# Designing a minibinder against a helical face of a heat-shock protein

The site on this target, a heat-shock protein from the NPAAA clade (possibly just one domain of it), poses a problem of mixed chemistry. Its helices display greasy and aromatic side chains among charged and amide groups. Covering a greasy patch is generally favorable, but covering a polar group strips away its water, a cost the binder must repay with a suitable partner.

Target sequence: MIREAENYRIEDEKFLRKANVMNALDLCVYKMKNALKNKEVKVKLSSKEKDRIDREITKATDLLDSAQQREIDVLENHLKELESSIFQQIIGRYV

Starting binder, 91 residues: MDELLEIARELMRVLLDPGSSESDENRVAGKMRDFFVRQGLSEDDASRLVKVWVNRYRAAAKRFPNSPKLAEKMVQIMYNAGVAIVRATNQ

The two are predicted to dock like this:
Amino acid sequence: MIREAENYRIEDEKFLRKANVMNALDLCVYKMKNALKNKEVKVKLSSKEKDRIDREITKATDLLDSAQQREIDVLENHLKELESSIFQQIIGRYV
Amino acid sequence: MDELLEIARELMRVLLDPGSSESDENRVAGKMRDFFVRQGLSEDDASRLVKVWVNRYRAAAKRFPNSPKLAEKMVQIMYNAGVAIVRATNQ
């Protein structure tokens, strides 16, 4: 009884954490799409940066399509990679 | 954004109701897709986002069918994510 109730709570928290990671990846995708669409941001991006953003959009979108079947660590690592690579490098160029 | 919260609640209600049909899910998904298009997402982006979200929250409904507190947390998570996406899309 007590162990079963604790297992439900653990599974609830794990599910909430995974949902939040997936939602953060959703937001990353739409921020990247906006960088390619917004005229003031787009003109500041090099062709290599645009190509990289396009590839990262595709990768994150494919990851999200299969996110149900993936370990949360895979999703979290990809989120960390996007934040350190695309968002740090792109944000740094506009500072 | 009251509209998005109402749609998110309706979606979660439909996903949790064993008497609901795929037609019911598609109707509510259509409301959400139309909402995001009105907020500035392309039709393709809105369709993909909603398709991914329906699959995500259907899995939640099947995993935790008798947890009203979790269902409300899922609605709030969905709502907050949608607000963030709309704001990011319009910047």

All structures and outcomes here are computed, not measured. Each trial makes one swap in the best design so far, and only improvements are carried forward. Swapped residues always belong to the binder.

## Trial 1: R63N

R63, on binder helix 3, only grazes target E11. The R63N change is predicted to hurt binding. Asparagine makes no lasting contact with the target, so the longer, positive arginine may be useful near this acidic residue even without a firm pairing.

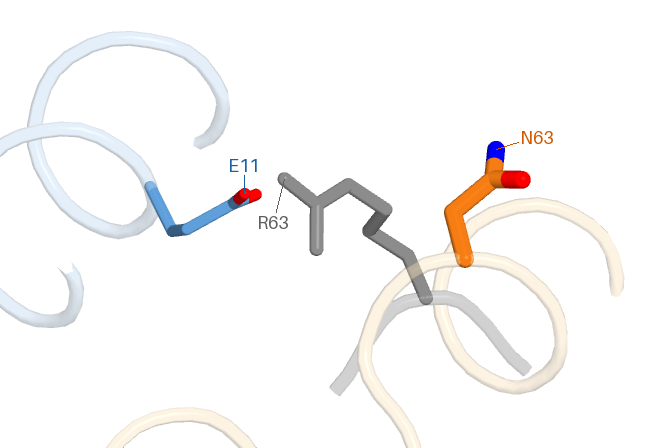
R63N near target E11, with the old side chain in gray, the new one in orange and target residues in blue. These views use one predicted model apiece and draw its polar contacts as dashes; only those that persist from model to model count as bonds in the text.

## Trial 2: K73A

K73, on helix 4, rests against target L16. If K73A is introduced, the predicted verdict for binding is essentially no change. Alanine still touches L16, which suggests that lysine's charge and length add little here.

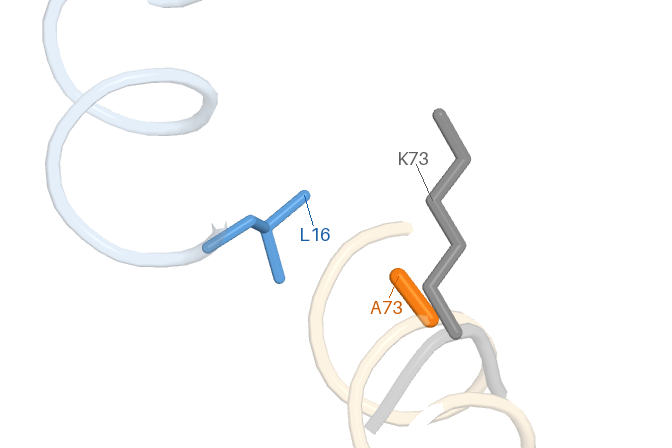
K73A beside target L16.

## Trial 3: I85L

I85, on helix 4, lies against target Y30. Adding I85L to the binder should leave predicted binding about the same. Leucine keeps that contact, so either greasy shape seems acceptable. Elsewhere, binder I77 gains contact with target L16, while binder D45 loses its salt bridge to K33 and binder A84 parts from L27.

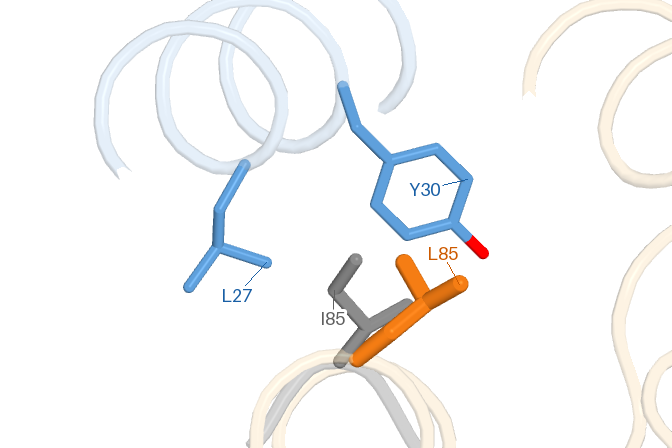
I85L with target L27 and Y30, the old binder laid onto the new pose.

## Trial 4: R56I

R56, on helix 3, touches target M22, hydrogen-bonds to N23 and forms a salt bridge with D26. The R56I change hurts predicted binding. Isoleucine meets target A19 and M22, and binder W53 picks up a hydrogen bond to N23. These contacts probably cannot make up for depriving D26 of its positive partner.

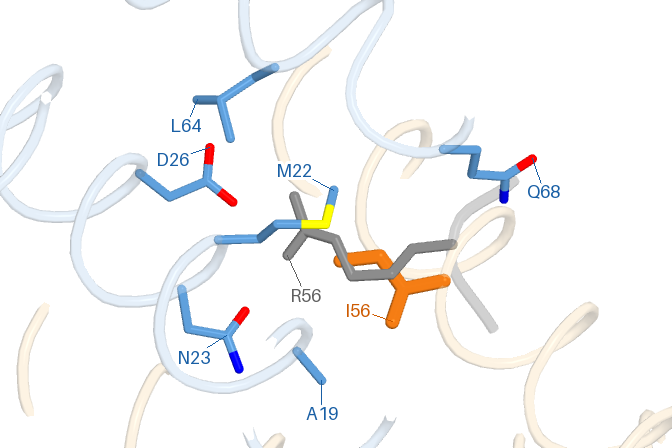
R56I among target A19, M22, N23 and D26.

## Trial 5: A60V

A60, on helix 3, sits against target F15. If A60V is introduced, the computed verdict is severe impairment. The binder can no longer be placed reliably, leaving no new contacts to interpret. A plausible cause is that branched valine needs more room than the F15 ring allows.

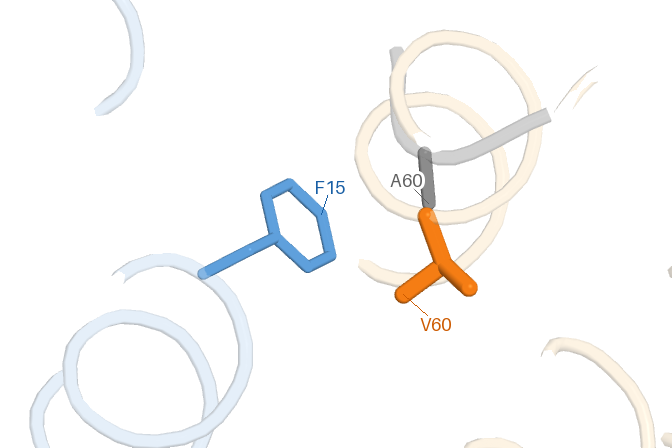
A60V beside target F15, the variant laid onto the earlier design's pose.

## Trial 6: D45N

D45, on helix 3, leans on target Y30 and forms a salt bridge with K33. Adding D45N is expected to make binding far weaker, and no dependable bound arrangement emerges. Asparagine is nearly the same size as aspartate but neutral, which points to the negative charge as the important feature.

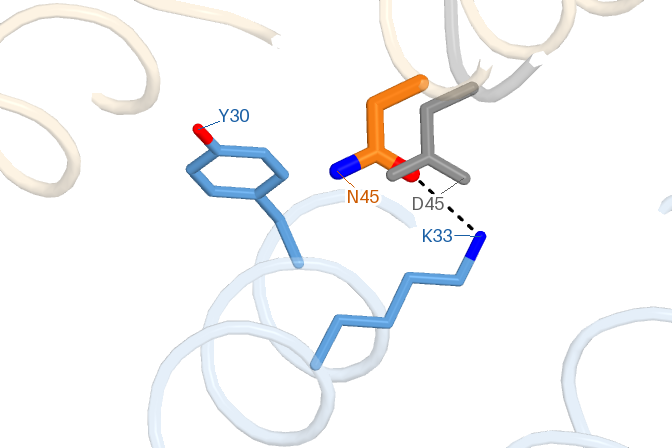
D45N with target Y30 and K33.

## Trial 7: I77L

I77, on helix 4, only brushes target L16, N20 and N23. The I77L change is predicted to help binding and is carried forward. Leucine settles against L16, and the backbone of binder N55 gains a hydrogen bond to target Q68. Moving the side chain's branch point outward may let the helices seat more comfortably.

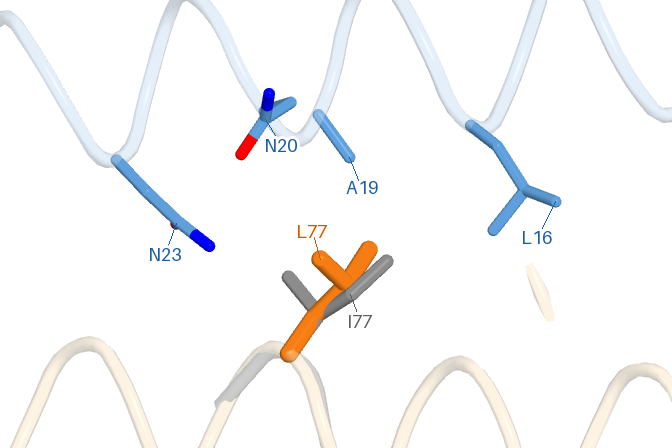
I77L near target L16, A19, N20 and N23.

## Trial 8: R63H

R63 still makes only glancing contact with target E11. With R63H, the predicted verdict is no real change. Histidine touches target E11 and F15 and hydrogen-bonds to D12, while binder D45 loses a salt bridge to K37 and binder F64 leaves F15. Unlike asparagine, histidine seems to make enough contacts to offset what is lost.

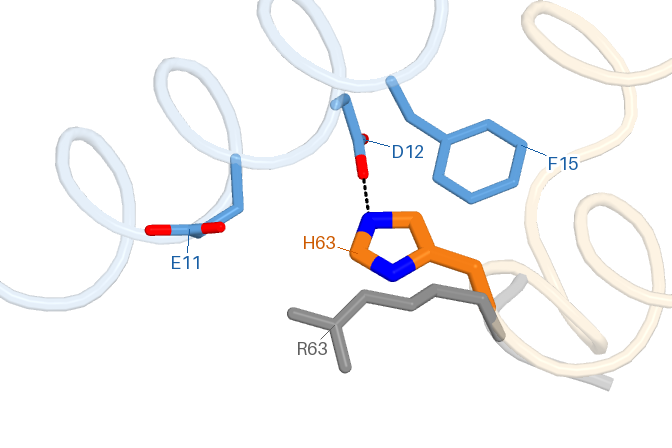
R63H with target E11, D12 and F15.

## Trial 9: L77A

The recently adopted L77 rests on target L16. Adding L77A should make little difference to computed binding, so leucine stays. Alanine scarcely reaches the target and some contacts elsewhere lapse, though binder M74 gains one with target A19. The contacts do not explain this tolerance well, and it cautions against crediting leucine's earlier gain to greasy bulk alone.

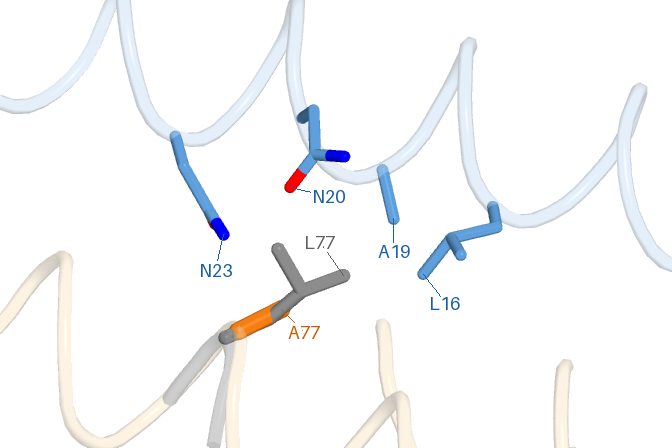
L77A near target L16, A19, N20 and N23.

## Trial 10: M78Q

M78, on helix 4, has no persistent contact with the target. The M78Q change helps predicted binding and joins I77L in the best design so far. Glutamine hydrogen-bonds to target N23, plausibly giving that amide a partner that methionine cannot supply.

The surroundings adjust too. Binder R63 forms a salt bridge with target D12, and both it and binder A59 meet F15. Binder Y57 gives up its own hydrogen bond to N23, and binder N55 and L70 also lose contacts, so the gain may reflect the whole rearrangement.

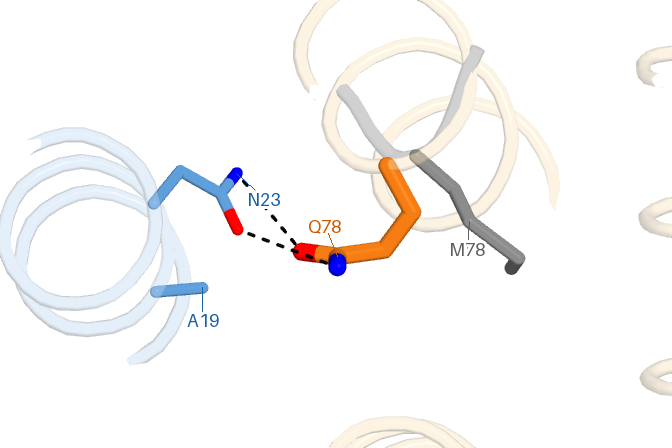
M78Q beside target A19 and N23.

## Trial 11: M74F

M74, on helix 4, now touches target L16 and A19. If M74F is introduced, the predicted verdict is improvement, and the swap is kept. Phenylalanine reaches target F15 as well as L16 and A19, and its broad, rigid ring probably covers this greasy patch better. At the far end, the backbone of binder Q91 gains hydrogen bonds to target N34 and N38, while binder R56 loses its bond to N23.

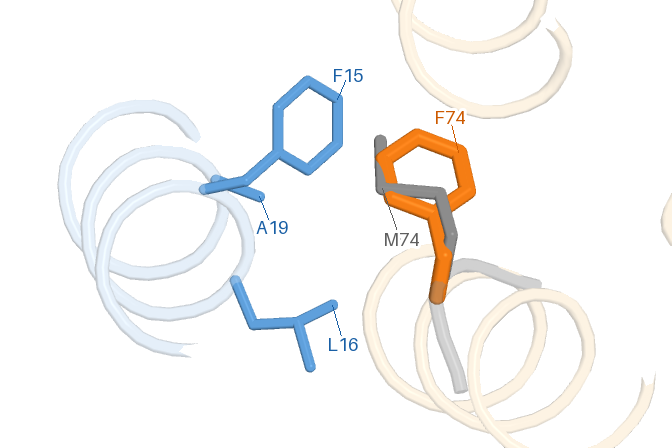
M74F with target F15, L16 and A19.

## Trial 12: K69A

K69, on helix 4, does not engage the target consistently. Adding K69A should make modelled binding no different. Alanine does not engage it either, as one would expect of a position outside the interface.

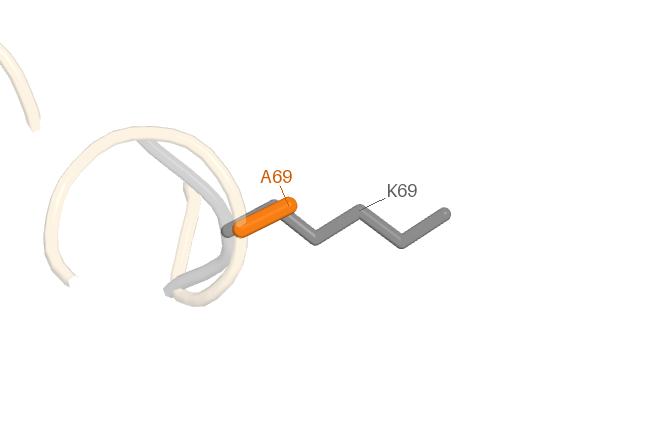
K69A, with no target residue close enough to be drawn.

## Trial 13: A88V

A88, late in helix 4, hydrogen-bonds through its backbone to target N34. The A88V change is predicted to hurt binding badly, leaving the binder's placement uncertain. Valine has the same backbone groups, but its bulk may prevent the close approach that this bond requires. It also favors helices less than alanine does.

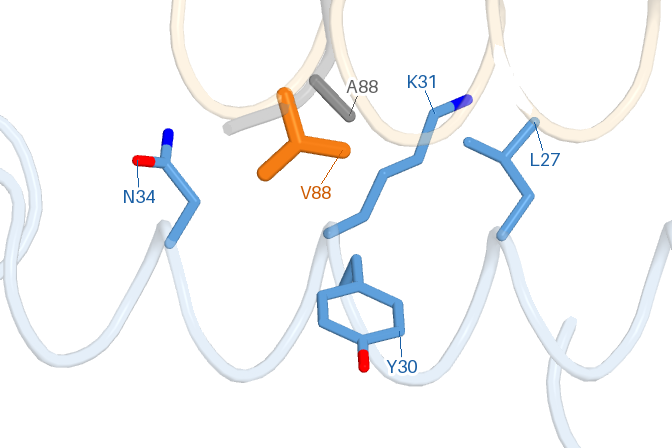
A88V near target L27, Y30, K31 and N34, the variant laid onto the earlier design's pose.

## Trial 14: Q78G

Q78 holds a hydrogen bond to target N23. If Q78G is introduced, the computed verdict is a large impairment, with no trustworthy model of the complex. Glycine removes the amide and also tends to loosen helices. Since earlier designs dock with methionine here, the missing bond is unlikely to be the whole explanation.

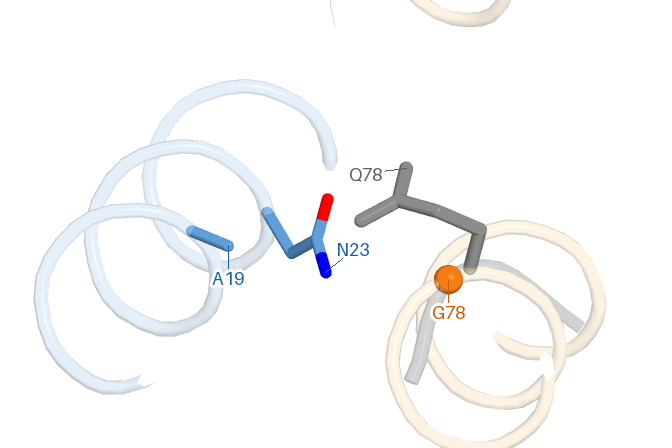
Q78G beside target A19 and N23, the variant laid onto the earlier design's pose.

## Trial 15: Q91R

Q91, in the loop at the binder's C-terminus, makes backbone hydrogen bonds to target N34 and N38. Adding Q91R is expected to make binding far weaker, and the bound position becomes unclear. Backbone bonds alone do not explain this. Repulsion from target lysines in this region, such as K31 and K37, is one untested possibility.

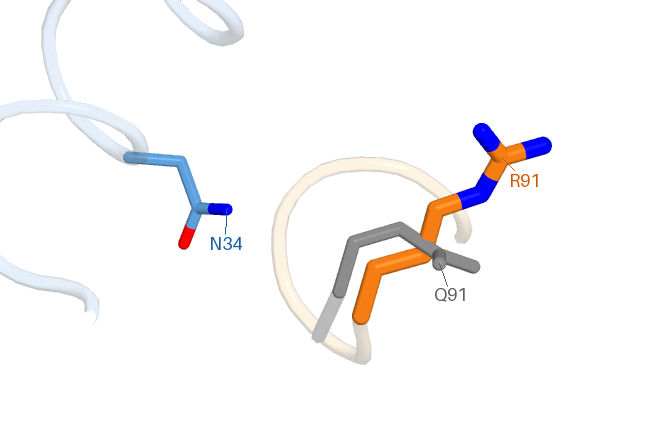
Q91R near target N34, the variant laid onto the earlier design's pose.

## Trial 16: F64H

F64, in the loop between helices 3 and 4, lies against target D12, F15 and L16. The F64H change is roughly neutral for predicted binding. Histidine keeps no stable contact, and binder Q91 loses its bond to N34. However, binder N66, S67 and L70 gain contacts with target Y8, D12 and F15, respectively, so the loop and its neighbors appear to compensate.

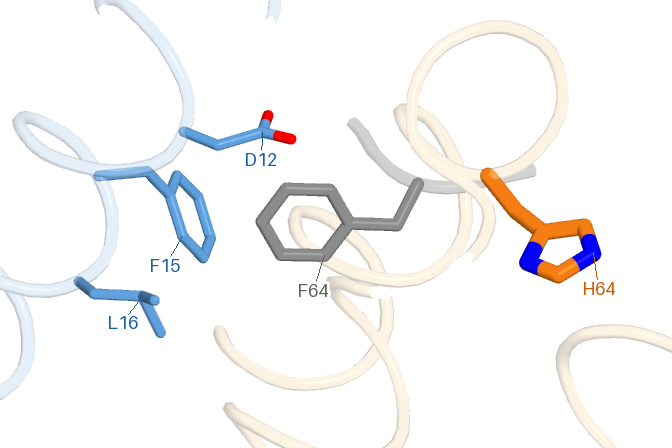
F64H with target D12, F15 and L16.

## Trial 17: D45M

D45 now presses against target Y30 and K33, with a backbone hydrogen bond to the former and a salt bridge to the latter. With D45M, the predicted verdict is severe impairment. The binder shifts and methionine lands on target M22, while binder R48, I85 and A88 lose contacts with target T61, L27 and N34, respectively. The charge pair probably helps hold the binder in register.

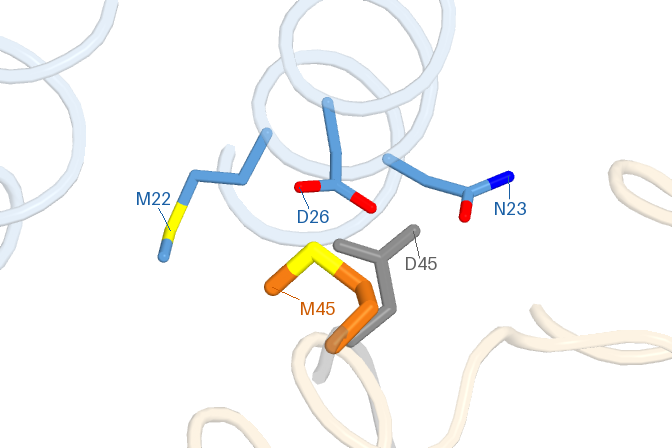
D45M with target M22, N23 and D26, the old binder laid onto the new pose.

## Trial 18: D45N

This swap returns in a binder carrying M74F/I77L/M78Q, where D45 still engages target Y30 and K33. Adding D45N should again make predicted binding far weaker, and no convincing placement is found. The gains on helix 4 apparently cannot cover for the missing charge.

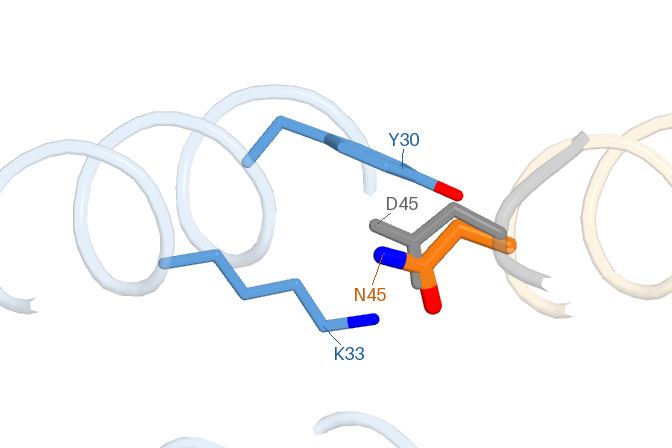
D45N with target Y30 and K33, the variant laid onto the earlier design's pose.

## Trial 19: W53D

W53, on helix 3, hydrogen-bonds to target D26. The W53D change is predicted to hurt binding greatly. Aspartate finds no lasting partner, and binder Q91 loses its bond to target N34. The likely reason is that a large hydrogen-bond donor gives way to a small acid that repels D26, though lost bulk may also matter.

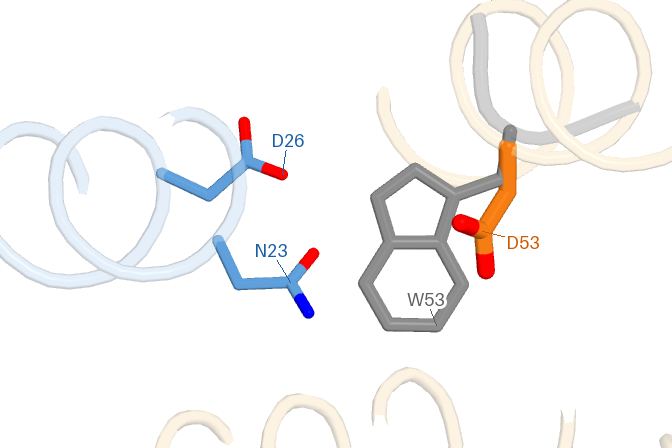
W53D near target N23 and D26.

## The best design

The best design overall comes from trial 11 and carries M74F/I77L/M78Q, all on helix 4. Its predicted binding is far better than that of the starting binder, and its interface is modelled with confidence.

Final sequence: MDELLEIARELMRVLLDPGSSESDENRVAGKMRDFFVRQGLSEDDASRLVKVWVNRYRAAAKRFPNSPKLAEKFVQLQYNAGVAIVRATNQ

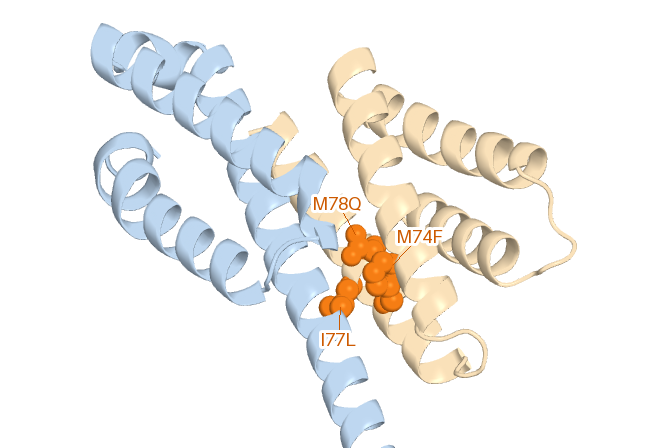
The final complex, with the target in pale blue, the binder in pale orange and the side chains that differ from the start as orange spheres.

## What this target wants from a binder

The predictions favor matched polar partners on binder helix 3. Position 45 calls for aspartate opposite target K33, and both neutral replacements tried are very costly. Target D26 is well served by the hydrogen-bond donor of binder W53 and the positive charge of R56. Near target E11 and D12, arginine or histidine at binder position 63 does better than asparagine.

On helix 4, they favor phenylalanine at 74 over the target's F15, L16 and A19 patch, and glutamine at 78 facing target N23. Leucine beats isoleucine at 77, although alanine does about as well as leucine. Position 85 accepts either isoleucine or leucine against target Y30, and positions 64, 69 and 73 tolerate the swaps tried.

The predictions argue against replacing the binder's close-fitting alanines at 60 and 88 with valine, removing the charge at 45 or 56, and placing aspartate at 53, glycine at 78 or arginine at 91.